How can a small helical protein grip a surface where greasy side chains lie among charged groups and exposed loop backbone? Covering hydrocarbon is generally favorable, but any polar group that loses its water needs a new partner. A site on an IS110 family transposase from Neisseria poses this problem. The structures and binding effects described here all come from computation, and none is an experimental observation.

Target sequence: MYLGIDVSKLTIDCCLIADDQNHQKKFQNNKGGFEQLIKWLQSHKVSDKLHCVCEATGTYYEALAEYLYSRYTITVENPRKIKGYAIAELQRSKTDTQDAKLIAQYCQDRKHKLKAWQPPAKEQKQLQEIARYLDYLKQQRATEKAKQHEAPDYIKSHIQTTISNLTAQIQTVKKQLLQFYKDNPSYNDLRKRLKTITGIGEQATAVLLSTYKRHEFKN

Starting binder: PTREENEEFMRVLKLALRYLLRRLRELEEKARRGEATEKDYREMVTVTRQIIFVLRRMRRIARALRQ

Predicted structure:
């Protein structure tokens, strides 16, 4: 039994291959939708040997992958590999290009080569979240700064207050990042070495290190 | 640093190199389409320098690992 999942921001499109049949259903990309997905799988009498595949596109797959990890084998696959497979299938059959069905067929055809995905270690996840939030705050501040020169005078003071608040939050999150390194010496050692490279600063270092151990596997 | 520490750092440097090469490719594609801004060209220079310094560090670590 194989499950292909096409993940979007708000929805997950699922295709279950069970013996001779394909079953398709769409769910919400949230906890309620994941609960409905599990009920749907159980209605098809899926065992714990189910193998699931989704693409590593953006961050929308992460909640789903973590939810399924404890229940089934899941692979989070490089989109380029699935795209290459899709091109081969289009050359052989030019009838339909539904993404969830394609991903399920990919899982079935490549099952012995697929690697089980694991959620990042607690420390790696913590670093990812801190780095993501810091980047978010910096992007919001840049947006506000860009607006300030064009804004009417009666709005400029509000924009400046927002910039000041974002700057204060950025400093607080930077302190949290430094505390993370104090609490995690192995990360701090790598951070120090990376920062000796011209042009590699705190933000780039945090991003790189947050992904370094992502490929560790359960076995 | 120990051998194990240098081996781990080499893995991190390879990750950094992949990231920087992908970013450079994205900027080059933008330039090829005629969509690159002056900021984008400045970033291409910055990323190229970062690649060079990462490669130099990788060479140093590789030399240390050969001992």
């Amino acid at each position: 039994m194989y499950l292909g999942i096409d993940v979007s921001k708000l929805t997950i499109d699922c295709c279950l291959i069970a013996d001779d049949q394909n079953h398709q259903k769409k769910f919400q990309n949230n906890k309620g939708g994941f609960e409905q997905l599990i009920k749907w799988l159980q209605s098809h009498k899926v065992s714990d040997k189910l193998h699931c595949v989704c693409e590593a596109t953006g961050t929308y797959y992460e909640a789903l992958a973590e939810y399924l990890y404890s229940r089934y084998t899941i692979t989070v696959e490089n989109p380029r590999k699935i795209k290459g497979y899709a091109i081969a299938e289009l050359q052989r059959s030019k009838t339909d290009t539904q993404d969830a069905k394609l991903i399920a067929q990919y899982c079935q055809d490549r099952k012995h080569k697929l690697k089980a995905w694991q959620p990042p270690a607690k420390e790696q996840k913590q670093l990812q979240e801190i780095a993501r939030y810091l980047d978010y705050l910096k992007q919001q501040r840049a947006t506000e700064k860009a607006k300030q020169h064009e804004a009417p005078d009666y709005i400029k003071s509000h924009i400046q207050t927002t910039i000041s608040n974002l700057t204060a939050q950025i400093q607080t999150v930077k302190k949290q990042l430094l505390q993370f390194y104090k609490d995690n010496p192995s990360y701090n050692d790598l951070r120090k070495r990376l920062k000796t490279i011209t042009g590699i600063g705190e933000q780039a270092t945090a991003v790189l290190l947050s992904t370094y151990k992502r490929h560790e596997f359960k076995n | 640093p120990t051998r194990e520490e240098n081996e781990e750092f080499m893995r991190v440097l390879k990750l950094a190199l992949r990231y920087l090469l992908r970013r450079l490719r994205e900027l080059e594609e933008k330039a090829r389409r005629g969509e690159a801004t002056e900021k984008d060209y400045r970033e291409m220079v910055t990323v190229t320098r970062q690649i060079i310094f990462v490669l130099r560090r990788m060479r140093r670590i590789a030399r240390a690992l050969r001992q």

The binder is a 67-residue minibinder that presents two helices to the target. Each variant is compared with the parent sequence, meaning the best design up to that point. Substitutions always refer to the binder.

What happens with L15Q and V54F? L15, on the first helix, rests against target T211 and Y212, while V54, on the second, grazes target I197.

Prediction: The pair is predicted to diminish binding greatly. No reliable bound arrangement emerges. Phenylalanine may crowd the interface, or glutamine may lack a polar partner, but the effects cannot be separated.

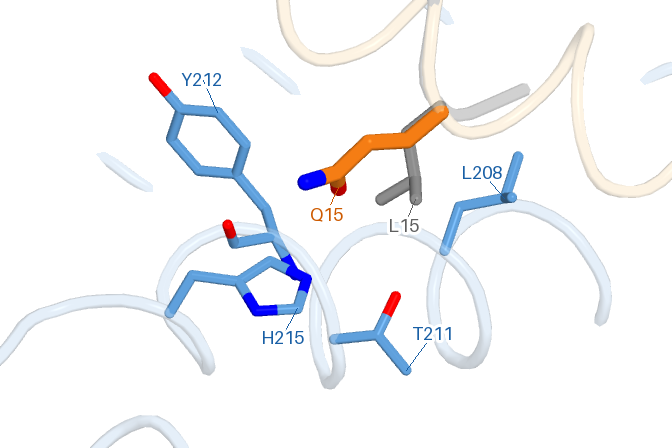
L15Q superimposed on the parent's pose near target L208, T211, Y212 and H215, with the old side chain gray, the new one orange and target residues blue. These views use one predicted model apiece and draw its polar contacts as dashes; the text follows the consensus of the predictions, so the two can differ.

How do E8I, L15V and F53T fare together? E8 lies against target L190 and Y212, L15 against T211 and Y212, and F53, on the second helix, against the target's loop residue T198.

Prediction: This variant is predicted to destabilize the complex. I8 keeps the same neighbors, V15 loses T211, and T53 shifts to I197. Binder R11 and Q50 gain hydrogen bonds to target backbone, but P1 and R57 lose contact with target R193 and I197, respectively. The smaller side chains at 15 and 53 may surrender surface without bonding in return.

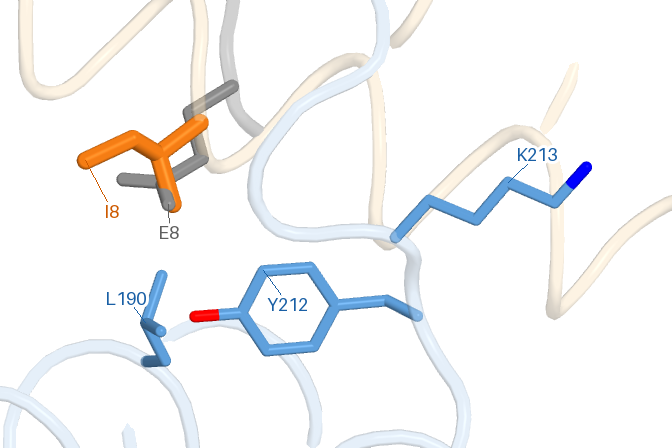
E8I beside target L190, Y212 and K213.

What follows from N6G and A16W? Both sit in the first helix, where N6 hydrogen-bonds to target R193 and A16 meets target L208.

Prediction: A large loss of binding is predicted, and the binder cannot be placed with confidence. Glycine removes a bonding side chain and tends to loosen helices, while tryptophan may be too big for alanine's space.

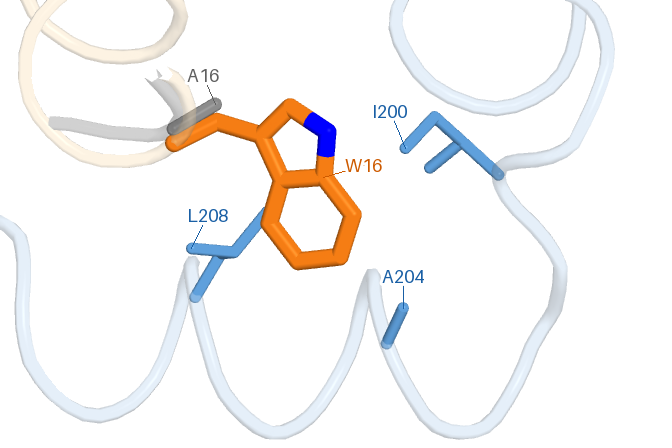
A16W superimposed on the parent's pose near target I200, A204 and L208.

What about E5S, A16V and I61F? E5 and the second helix's I61 only brush target R193, and A16 touches L208.

Prediction: These substitutions are predicted to destabilize the complex severely, leaving its geometry uncertain. Both variants that enlarge A16 fare badly, suggesting a tight space, although each carries other changes.

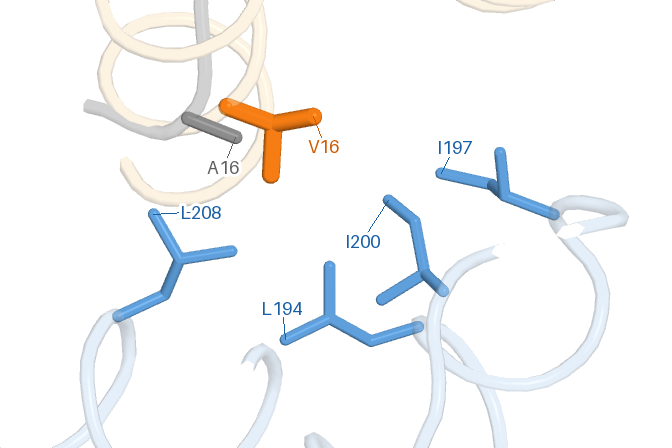
A16V among target L194, I197, I200 and L208.

How does the second helix respond to K39R, R49M and F53N? K39 and R49 have no consistent target partner, and F53 leans on target T198.

Prediction: The combination is predicted to boost binding, and it becomes the parent sequence. N53 hydrogen-bonds to the backbone of T198, while R39 and M49 lightly touch target A142 and G199, respectively. Loops often leave backbone groups free to pair with an amide, so N53 is a plausible contributor, though it is not tested alone.

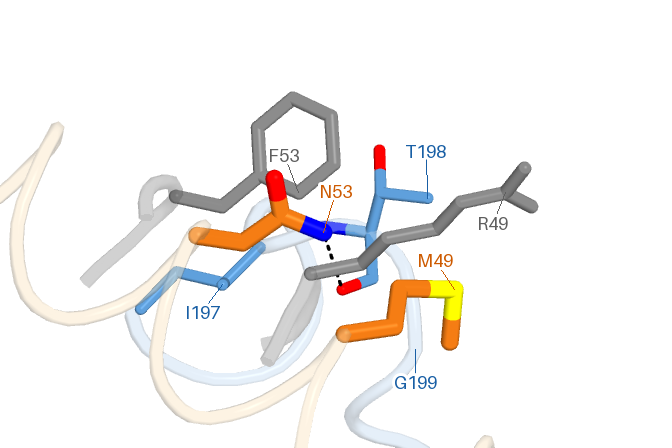
F53N and R49M beside target I197, T198 and G199.

What do F9R and V12D do? On the first helix, F9 covers target R193 and L194, and V12 nestles among L190, L194 and Y212.

Prediction: Binding is predicted to diminish sharply, with no dependable docking arrangement. Burying charges against leucines is probably costly, and R9 may also repel target R193.

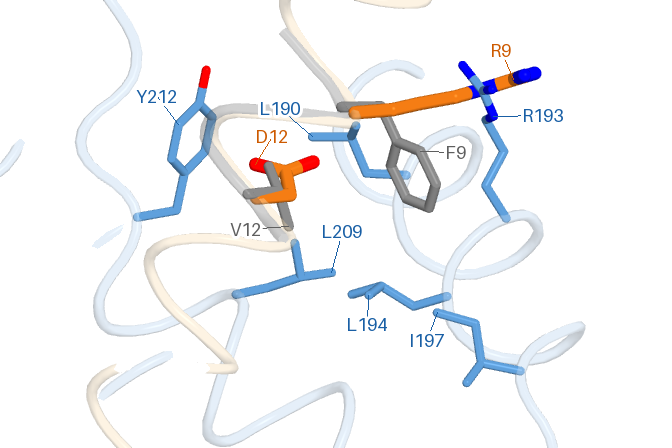
V12D and F9R superimposed on the parent's pose near target L190, R193, L194, I197, L209 and Y212.

What is the effect of L15S with L55R? L15 contacts target T211 and Y212, whereas L55, on the second helix, has no lasting target contact.

Prediction: This pair is predicted to stabilize the complex, and both substitutions enter the parent sequence. S15 hydrogen-bonds to the side chain and backbone of T211 while still touching Y212, and R55 finds no partner. Binder R11, Y19 and L20 gain contact with target Y212, T211 and L208, respectively, although Q50 no longer rests against G199. A small hydroxyl side chain may let the helix settle closer, but a contribution from R55 cannot be excluded.

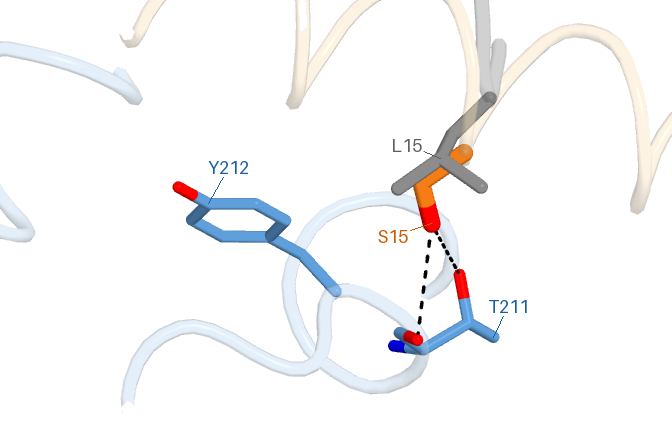
L15S beside target T211 and Y212.

Where do R42A and V54I lead? In the second helix, R42 makes no regular target contact, and V54 skims target I197 and I200.

Prediction: Binding is predicted to stay about level, so the parent sequence stands. A42 has no partner, and I54 sits more fully against both isoleucines. The contacts do not explain why that brings no gain.

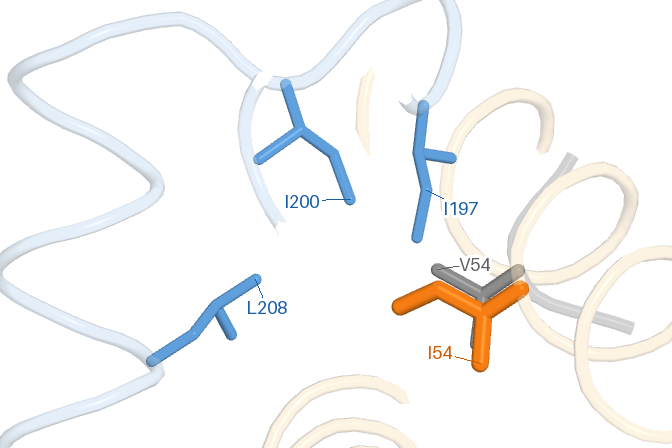
V54I near target I197, I200 and L208.

What comes of E4A, R60E and A64I? E4, in the first helix, and R60 and A64, in the second, all lack steady partners on the target.

Prediction: The complex is predicted to be about as stable as before, and nothing is carried forward. The new residues do not engage the target either, which probably explains why even a charge reversal is tolerated.

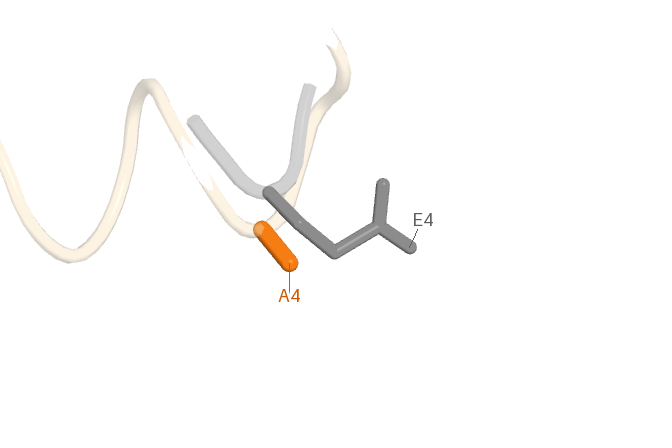
E4A, with no target residue close enough to be drawn.

How do E8D and N53L compare with the parent sequence? E8 now touches target L190 and Y212, hydrogen-bonds to Y212 and forms a salt bridge with R214. N53 bonds to the backbone of target T198.

Prediction: Together they are predicted to diminish binding. D8 retains only the hydrogen bond to Y212, presumably because it is too short for the rest. L53 touches T198 but its side chain cannot hydrogen-bond. A new bond from binder E5's backbone to target R193 apparently does not compensate.

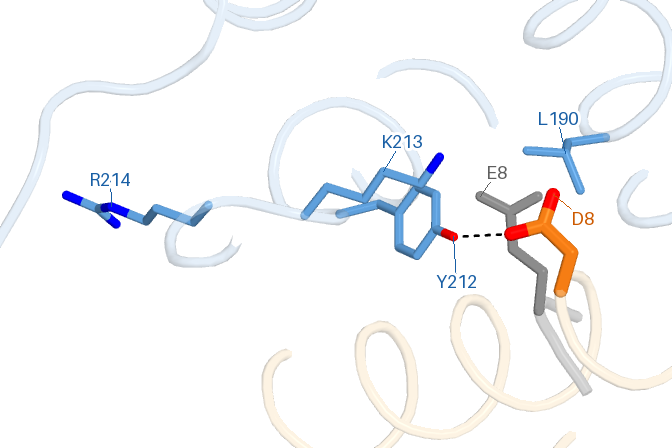
E8D near target L190, Y212, K213 and R214.

What happens with S15W and Y19N? S15 bonds to target T211 and touches Y212, while Y19, a helical turn away, spreads across V207, L208 and T211.

Prediction: The variant is predicted to destabilize the complex. W15 still hydrogen-bonds to T211 and contacts Y212, but loses the backbone bond, and N19 only grazes L208. Binder E8 loses its hold on Y212, as does L20 on L208. Bulk at 15 may displace the helix, while asparagine leaves hydrophobic surface uncovered.

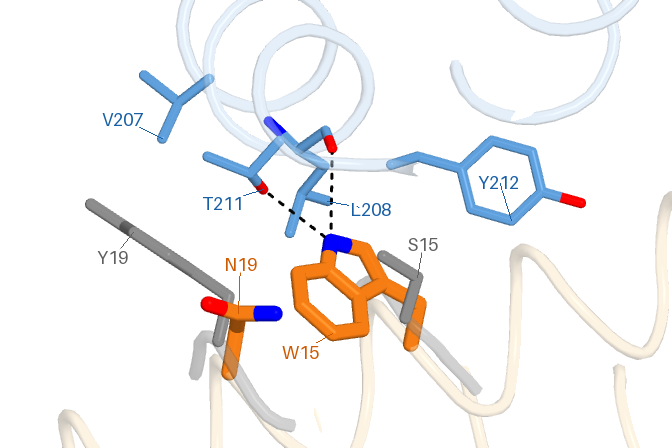
S15W and Y19N near target V207, L208, T211 and Y212.

How does V54I fare alongside A64I? V54 lightly meets target I197 and I200, and A64 has no regular partner.

Prediction: Little change in binding is predicted, and the parent sequence is kept. I54 again fits against both isoleucines, while I64 stays unengaged.

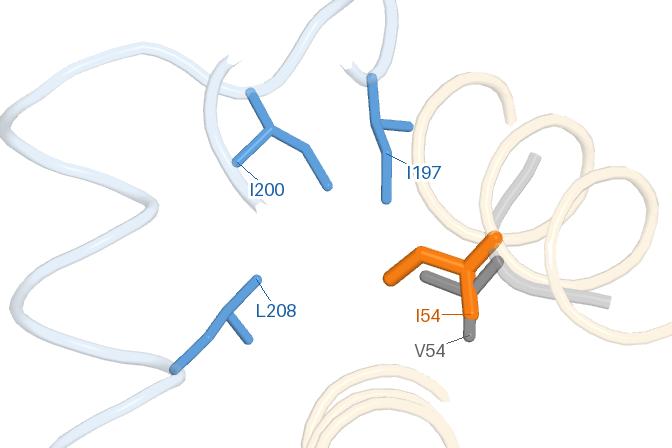
V54I beside target I197, I200 and L208.

What if V54I accompanies T2S? T2 lies in the binder's opening loop without a steady target contact, and V54 brushes target I197 and I200.

Prediction: Stability is predicted to be essentially unchanged, so neither substitution is retained. S2 gains no partner, and I54 repeats its fuller contact. Valine may already fill this space adequately.

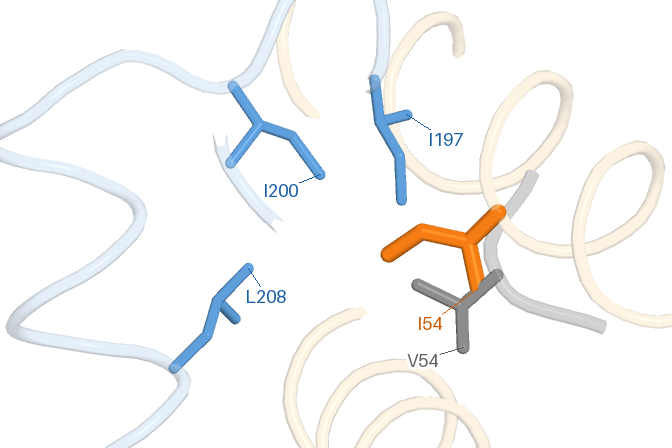
V54I with target I197, I200 and L208.

What results from R22Q and R42A? These arginines, one on each helix, have no persistent target contacts.

Prediction: The pair is predicted to leave binding much the same, and the parent sequence remains. Neither replacement engages the target, suggesting that these charges matter little to recognition.

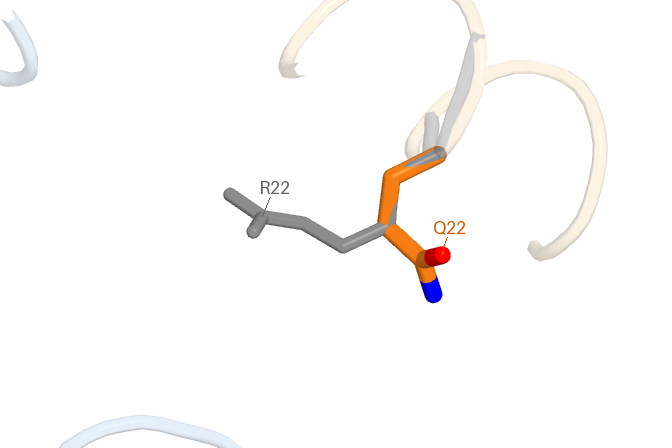
R22Q, with no target residue near enough to be shown.

What do N6E, V54I and R57K do together? N6 hydrogen-bonds to target R193, and V54 skims I197 and I200. R57, on the second helix, bonds to the side chain and backbone of target T196 and lies against I197.

Prediction: No appreciable change in stability is predicted, and the variant is not adopted. E6 forms a salt bridge with R193, and I54 meets both isoleucines. K57 keeps I197 but loses the T196 bonds, and binder P1 loses R193. Gains and losses may cancel.

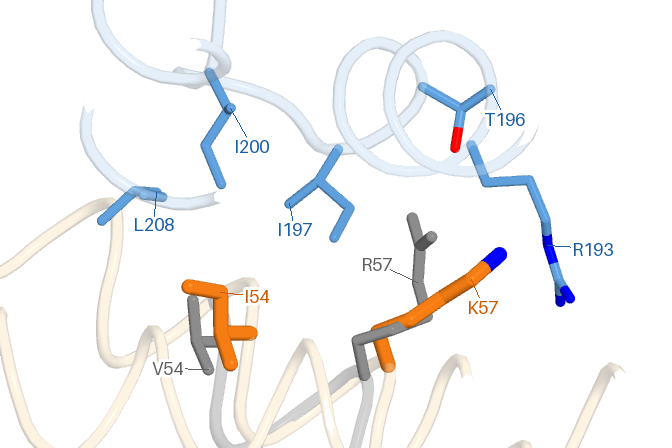
R57K and V54I near target R193, T196, I197, I200 and L208.

The best design overall carries K39R, R49M and F53N, followed by L15S and L55R. It is predicted to bind far better than the starting binder, with a confidently modelled interface.

Final binder: PTREENEEFMRVLKSALRYLLRRLRELEEKARRGEATERDYREMVTVTMQIINVRRRMRRIARALRQ

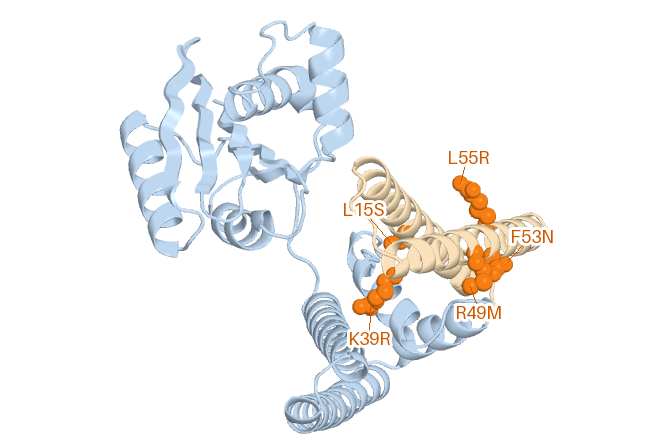
The whole final complex, with the target pale blue, the binder pale orange and side chains that differ from the start as orange spheres.

For this target, the predictions favor a hydrophobic center with well-placed polar partners around it. On the binder's first helix, nonpolar F9 and V12 cover the target patch around L190 and L194, while small A16, aromatic Y19 and L20 surround L208. Position 8 suits a glutamate long enough to reach target R214, and position 15 a small hydroxyl that bonds to T211. On the second helix, the favored design has an amide at 53 for the backbone of T198, with Q50 and R57 bonding to G199 and T196. Valine or isoleucine serves at 54, and positions without target contacts appear permissive.

Because every variant combines substitutions, the cautions are inferences too. The predictions argue against charges at 9 and 12, added bulk at 16, large aromatics at 15 or 54, shorter side chains at 8 or 19, and a purely hydrophobic residue at 53.